Editing a minibinder against a subtilisin-like protease domain

The target is a subtilisin-like protease fibronectin type-III domain-containing protein from the PACMAD clade.

Target sequence: MSNPKKAAEPGLVYDVSPGDYIGYLCGLYTSQEVSMIARQVVNCSDVTVIPESMLNYPSISVVFQQTSNQDEPVVVQRKVKNVGNKVPWVYVPMVDMPPDEDVTIDVSPRELVFTQVNQEQSFNVTIWPRQNGARLVQGAIRWVSGTSTVRSAITISFA

Starting binder sequence: MSLKDKLKVAKAYRIIGSMFKHFFPDDSKEELIESGDDFLKVVLKDDEELKRVAKEVFEEALEQ

Predicted starting complex, target first:
């Protein structure tokens, strides 16, 4: 009672495989370089290269051009898996960004509901550039359910 | 190198940091930083400013 043994575990994880990361890296680096960083033998000739947009990693990085149309948002899709043992079952997104002068962010849907362990749910983050002089905007999305929080960093750059 | 190219490199290193957290959770932060630094020396030999930026975003990604 006075000495709980288990710390809180993350309830959601991004389901991204080693093969997905390797597929992304093989589009940028040589087989020798990828083998070094992935700590395994990789022959990029045998690998299906995937673009960054298909990689389900746990953060969001968007680059807008200085001439980007403010009416044309970028939509980033991500998928998360419920690996929690029990509650919480419902996650609500909280967007932590500086004042909205430089970007507008929408997360859809407004909740993720899980009824089973290992169930997956997708969400979209839509980002509009406002281009109010910032070069870099940093923030996060937190998926919150009771005492559980899963944080994903957001970085938005204006080239 | 253009600003666009530098931002692409920074994004790649941010993703590598995420990969490290995902697949090498038992390594210490210092071990992960050393591995990332070794990779930087191989792929960015001639651009010290870009190495510094890449290192910063990689270390940020390790901390989440």
């Amino acid at each position: 009672m006075s000495n709980p043994k288990k710390a809180a575990e993350p309830g959601l994880v991004y389901d991204v495989s080693p093969g997905d990361y390797i597929g992304y890296l093989c589009g940028l680096y040589t087989s020798q370089e990828v083998s070094m960083i992935a700590r395994q033998v990789v022959n990029c000739s045998d690998v299906t290269v995937i673009p960054e947009s298909m990689l389900n990693y746990p953060s969001i990085s968007v680059v807008f051009q200085q001439t980007s149309n403010q009416d044309e948002p970028v939509v980033v899709q991500r998928k998360v898996k419920n690996v929690g043992n029990k509650v919480p079952w419902v996650y609500v997104p909280m967007v932590d960004m500086p004042p909205d002068e430089d970007v507008t962010i929408d997360v859809s849907p407004r909740e993720l509901v899980f009824t089973q362990v290992n169930q997956e749910q997708s969400f979209n983050v839509t980002i509009w550039p406002r281009q109010n002089g910032a070069r870099l905007v940093q923030g996060a999305i937190r998926w919150v359910s009771g005492t559980s929080t899963v944080r994903s960093a957001i970085t938005i750059s204006f080239a | 190198m253009s600003l666009k190219d530098k931002l692409k490199v920074a994004k790649a290193y941010r993703i590598i940091g995420s990969m490290f957290k995902h697949f090498f959770p038992d390594d210490s932060k210092e071990e992960l930083i050393e591995s990332g630094d070794d990779f930087l020396k191989v792929v960015l030999k001639d651009d010290e400013e870009l190495k510094r930026v890449a290192k910063e975003v990689f270390e940020e990604a390790l901390e989440q």

All structures and binding outcomes here are computer predictions, not measurements.

1. What happens when the binder's loop residue F24 becomes lysine? F24K is predicted to bind much more weakly. In the parent sequence, the phenylalanine lies against target R39, while the mutant has no reliable placement on the target. An aromatic ring makes a good partner for arginine, whereas lysine brings a like charge, so lost packing and repulsion may both contribute.

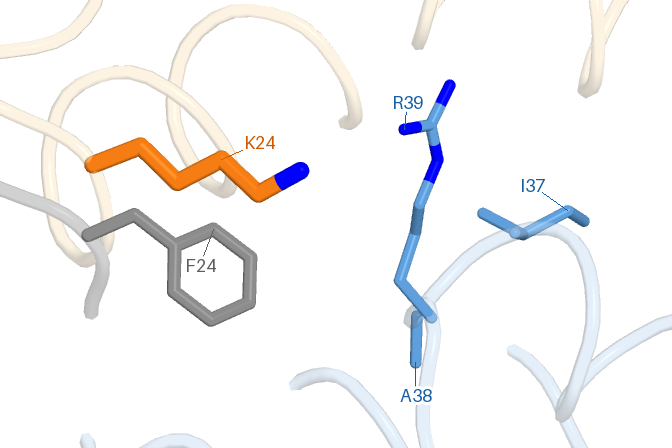
F24K beside target I37, A38 and R39, with the old side chain in gray, the new one in orange and target residues in blue. The close-ups each come from a single predicted structure, whose polar contacts are dashed; a bond that most other predictions lack is treated as absent in the text.

2. How does the binder fare with M19L and F24I, which keep both positions hydrophobic? The pair is predicted to impair binding severely. M19, in the first helix, originally touches target Y21, L25 and I37, but the mutant's position is too uncertain to trace contacts. Losing the ring beside target R39 is a suspect again, though the branched leucine could also fit poorly.

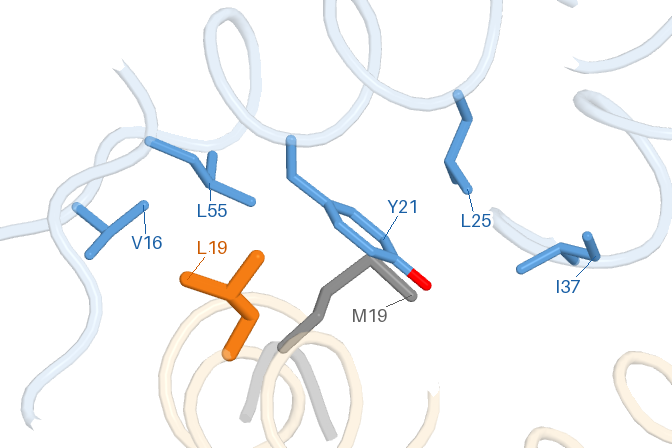
M19L with target V16, Y21, L25, I37 and L55.

3. What follows from F39A in the second helix, together with Q64Y at the binder's C-terminus? This mutant is predicted to bind far more weakly. F39 spans target Y29, E33, M36 and I37, of which alanine reaches only I37. Q64 grazes target R151, and tyrosine finds no lasting partner. Binder V42 picks up target E33, but L3 loses target A159 and R14 loses target S61 and T155. Removing the large ring is the likelier cause, although the edits are not separated.

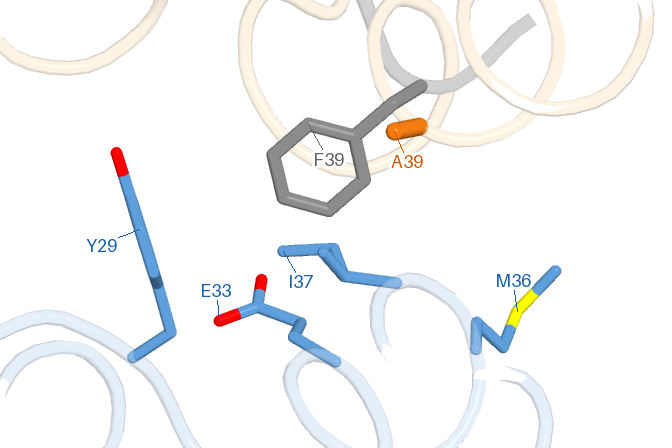
F39A with target Y29, E33, M36 and I37.

4. What do the charged replacements I16K and Q64E do? They are predicted to impair binding greatly, and no dependable arrangement of the complex emerges. I16, in the first helix, normally nestles against target L25 and I37. Burying a charge among those hydrophobic groups would be costly, which makes I16K the more plausible culprit, though Q64E may add to the loss.

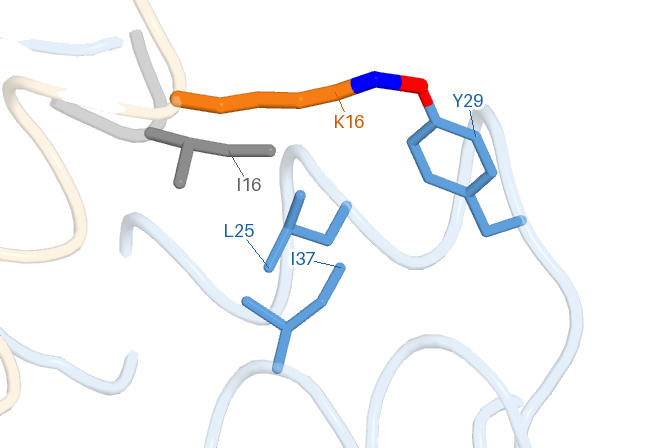
I16K with target L25, Y29 and I37.

5. How does L3Y, near the start of the first helix, combine with F39L? The mutant is predicted to bind more weakly. Tyrosine touches target A159 just as L3 does. Leucine at 39 keeps target M36 and I37 but gives up Y29 and E33. Binder V43 also loses target E33, while R14 gains a hydrogen bond to target T155. Both smaller residues tried at 39 cover less surface, suggesting that the ring's reach matters, but each comes with a second edit.

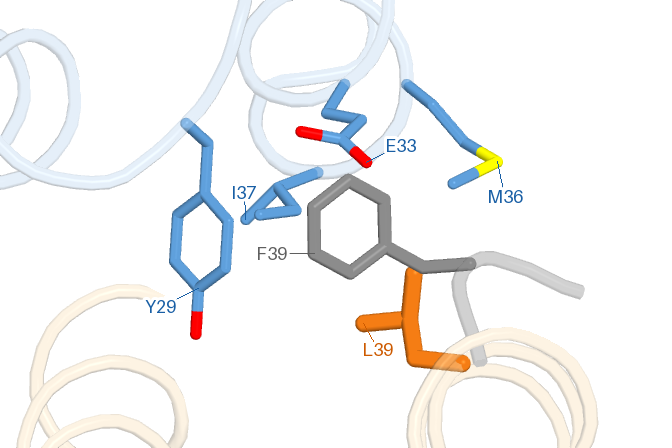
F39L with target Y29, E33, M36 and I37.

6. What if the binder takes M19F alone? It is predicted to bind more tightly, and this mutant becomes the parent sequence. Phenylalanine retains methionine's contacts with target Y21 and I37, gives up L25, and adds P18 and A38. A broad, rigid ring probably fills this hydrophobic patch better than a slender, flexible chain.

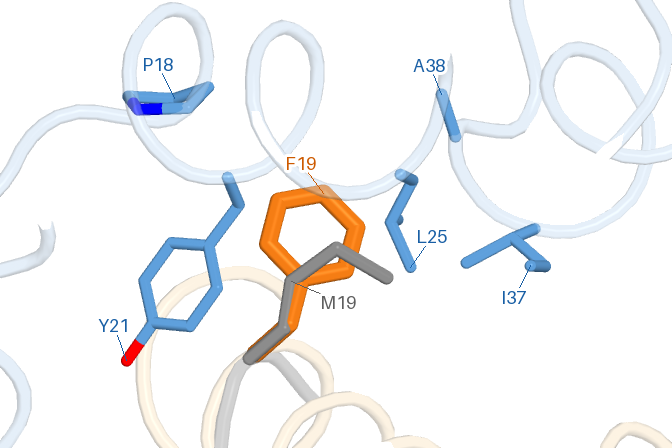
M19F with target P18, Y21, L25, I37 and A38.

7. What is the effect of F23M, a helical turn farther along? Predicted binding is about the same, so the parent sequence keeps F23. The ring touches target S17, P18 and Y21, while methionine meets only P18. Nearby, binder I16 gains target Y29, F19 gains target L25, and H22 trades target P58 for Y21. These adjustments may offset what the ring supplied.

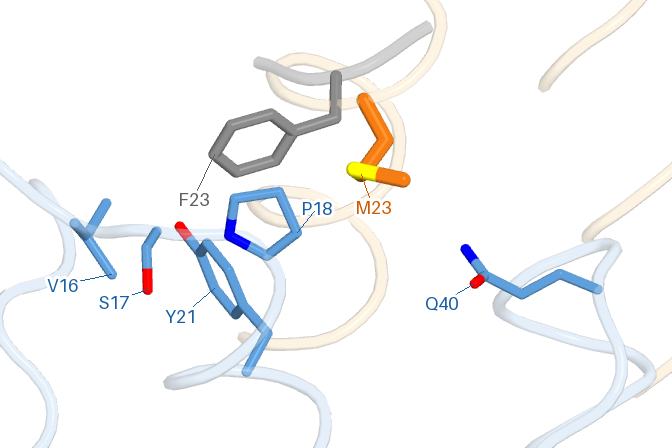
F23M with target V16, S17, P18, Y21 and Q40.

8. How does the binder respond to F20L in the same helix? The edit leaves predicted binding essentially unchanged and is not carried forward. Either side chain rests against target I37. Binder K11 gains a salt bridge with target E52, while F19 loses target I37 and H22 loses target P58. Leucine appears to offer enough hydrophobic surface for this modest role.

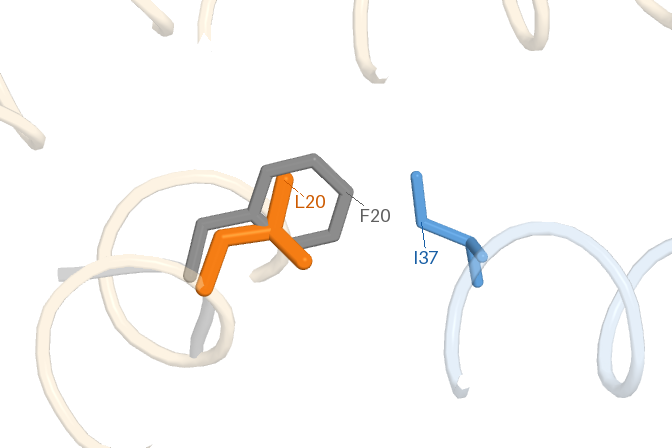
F20L with target I37.

9. What comes of S35H in the second helix? It is predicted to impair binding. Serine forms a hydrogen bond with target R39. Histidine instead bonds to the backbone of target M36 and I37 and presses against M36 and R39. The added contacts do not explain the decline, though the small serine's bond to arginine may be worth more than its replacements.

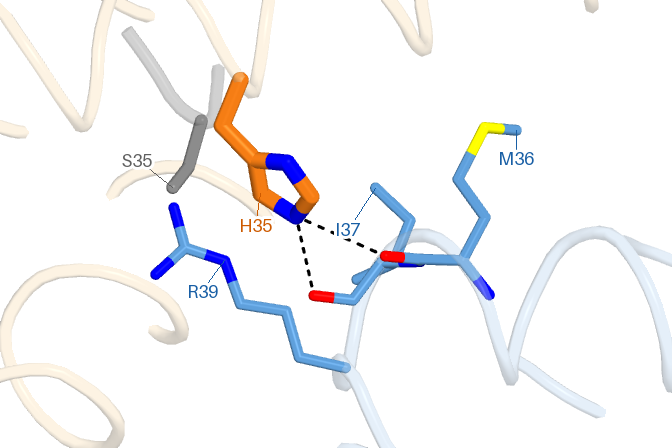
S35H with target M36, I37 and R39.

10. What does Q64V do at the end of the chain? This mutant is predicted to bind more weakly. In the current parent sequence, Q64 lies against target A153, whereas valine makes no consistent contact. Valine's shorter reach could account for the missing contact, but a preference for a polar residue at the terminus could also explain the outcome.

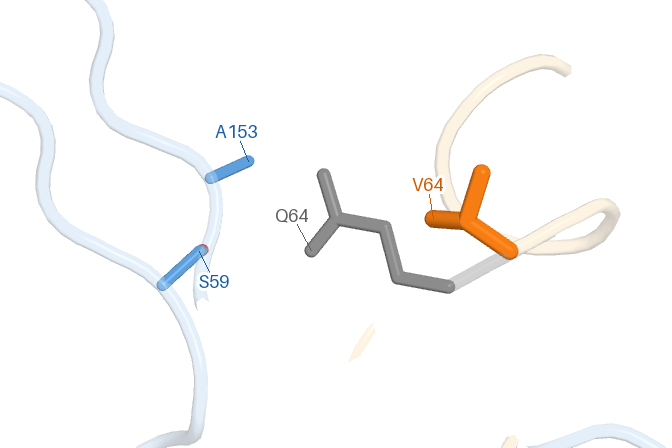
Q64V with target S59 and A153.

11. Where do F19D and E60A, the latter in the third helix, leave the binder? It is predicted to bind much more weakly, with no trustworthy docking position. Aspartate puts a short, charged group where the ring meets target P18, Y21, I37 and A38. Alanine cannot make E60's hydrogen bond to target Q138. The hydrophobic patch seems the greater loss, but the pair cannot establish that.

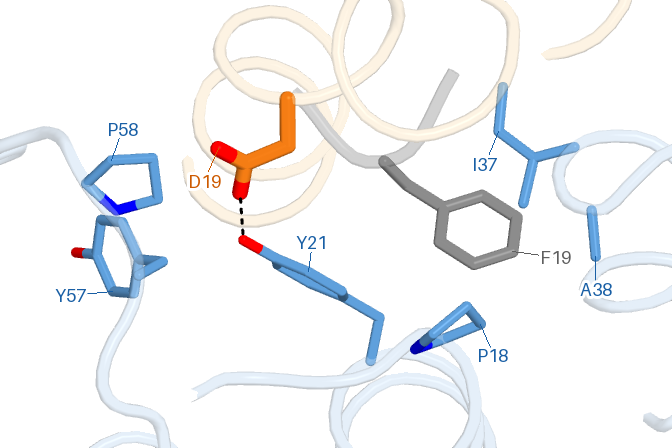
F19D with target P18, Y21, I37, A38, Y57 and P58.

12. What happens when neighboring isoleucines change through I15M and I16L? A large impairment of binding is predicted, and the mutant cannot be placed with confidence. In the parent sequence, I15 sits among target Y21, Y24, L55 and Y57, and I16 meets target L25 and I37. Both replacements are hydrophobic and similar in size to isoleucine, so shape is probably important here.

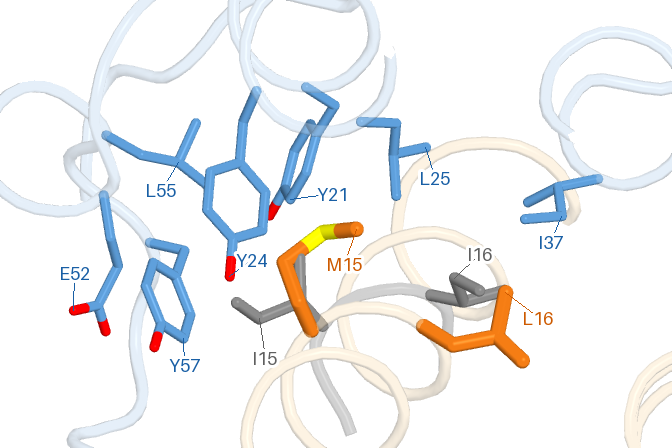
I15M and I16L with target Y21, Y24, L25, I37, E52, L55 and Y57.

13. And what does I16L do by itself? It is predicted to bind more weakly, though the drop is smaller than with the pair. Leucine still touches target L25 and I37. Binder K11 gains a salt bridge with target E52, and S18 loses contact with target Y21. Moving the side chain's branch point may subtly spoil the fit. The comparison also suggests that I15M adds harm of its own, at least alongside I16L.

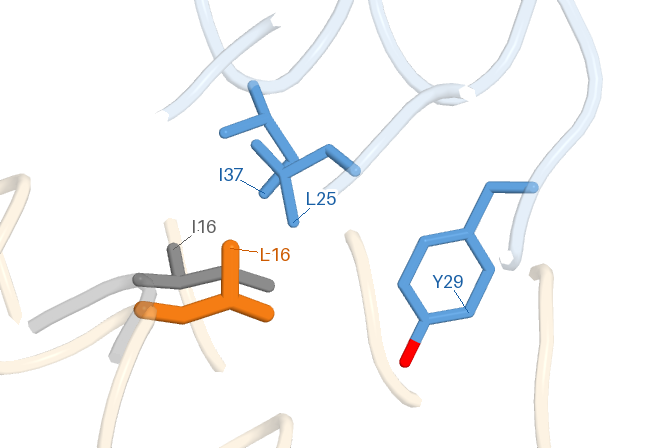
I16L with target L25, Y29 and I37.

14. How does K11L, which removes a charge from the first helix, turn out? The edit is predicted to impair binding. Lysine touches target E52 and S61 and donates a hydrogen bond to the S61 backbone, while leucine keeps only the E52 contact. Binder A12 gains target Y29 and R14 gains target Y57, but L7 loses target S157 and R14 loses target T155. This site seems to suit a long, positively charged hydrogen-bond donor.

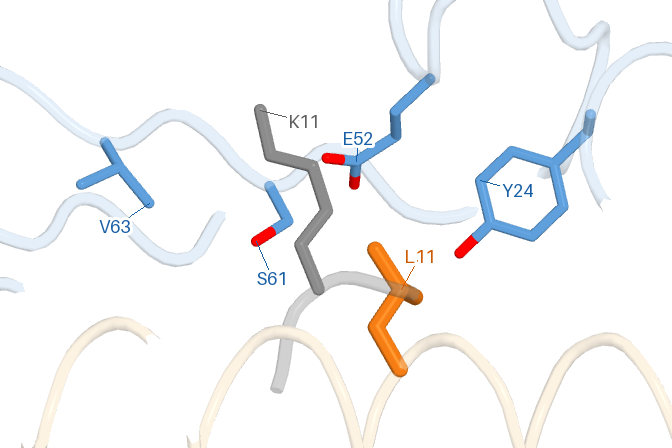
K11L with target Y24, E52, S61 and V63.

15. What about leucine at the terminus, in Q64L? Weaker binding is predicted. Leucine touches target A153 just as glutamine does, so the contacts do not explain the result. Since valine and leucine both fall short, reaching A153 is apparently not enough, and glutamine's polarity may suit the chain end better.

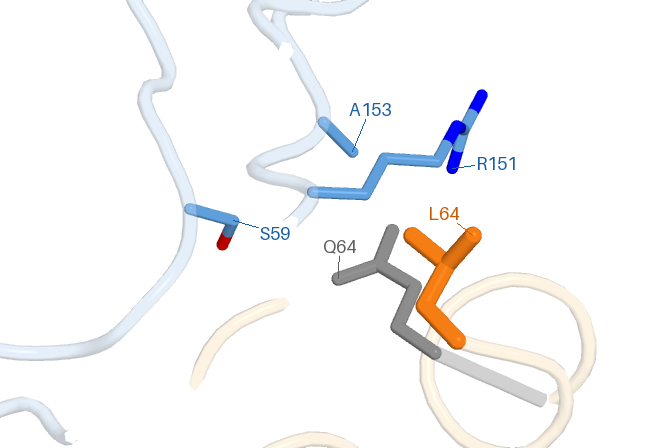
Q64L with target S59, R151 and A153.

16. What results from K11R and H22T together, both in the first helix? The mutant is predicted to bind more tightly and becomes the parent sequence. Arginine preserves lysine's contacts with target E52 and S61, including the backbone hydrogen bond, and adds a salt bridge with E52. Threonine gives up histidine's contact with target P58 and only brushes Y21. The salt bridge is an appealing explanation, but neither edit is tested alone, and lysine forms that bridge in the F20L and I16L mutants without a net gain.

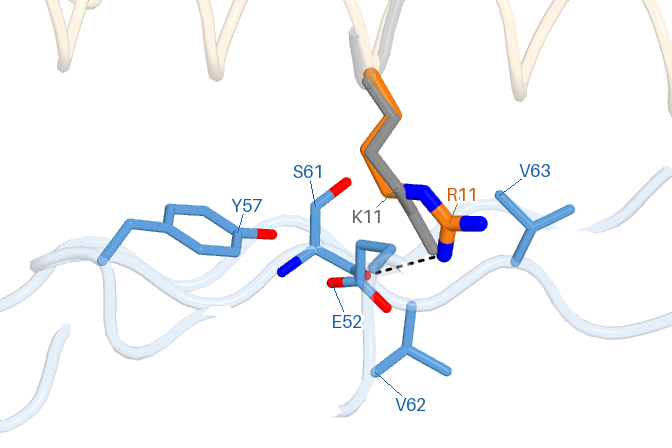
K11R with target E52, Y57, S61, V62 and V63.

The best design overall carries K11R, M19F and H22T. It is predicted to bind far more tightly than the starting binder, with a confidently modelled interface.

Final binder sequence: MSLKDKLKVARAYRIIGSFFKTFFPDDSKEELIESGDDFLKVVLKDDEELKRVAKEVFEEALEQ

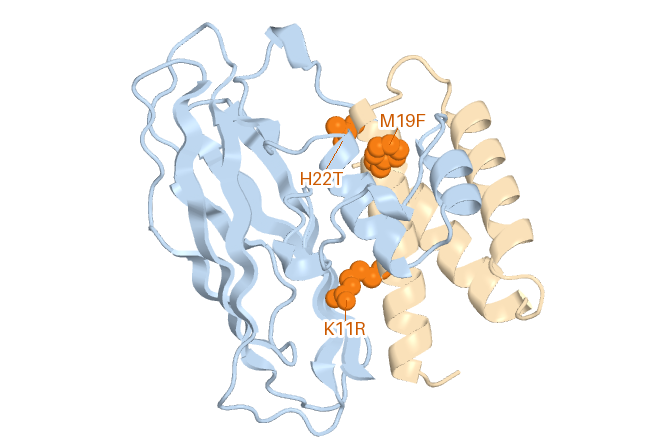
The whole final complex, with the target in pale blue, the binder in pale orange and side chains that differ from the start as orange spheres.

The predictions favor a well-fitted hydrophobic center on the binder's first helix: isoleucine at 15 against target Y21, Y24, L55 and Y57, isoleucine at 16 against target L25 and I37, and phenylalanine at 19 over target P18, Y21, I37 and A38. Positions 20 and 23 are more forgiving, accepting leucine and methionine respectively. On the second helix, the preference appears to be for a large ring at 39, spanning target Y29, E33, M36 and I37.

Around that center, the predictions favor a long, positive side chain at binder position 11 for target E52 and the S61 backbone, with arginine paired with T22 in the best design. Target R39 is best served by the ring of binder F24 and the small hydroxyl-bearing S35, alongside a salt bridge from D27, which is never varied. Glutamine remains the preferred residue at 64. The changes to avoid, some judged only from paired edits, are charges at 16 or 19, loss of the rings at 24 or 39, reshaping the isoleucines at 15 and 16, histidine at 35, and hydrophobic replacements at 11 or 64.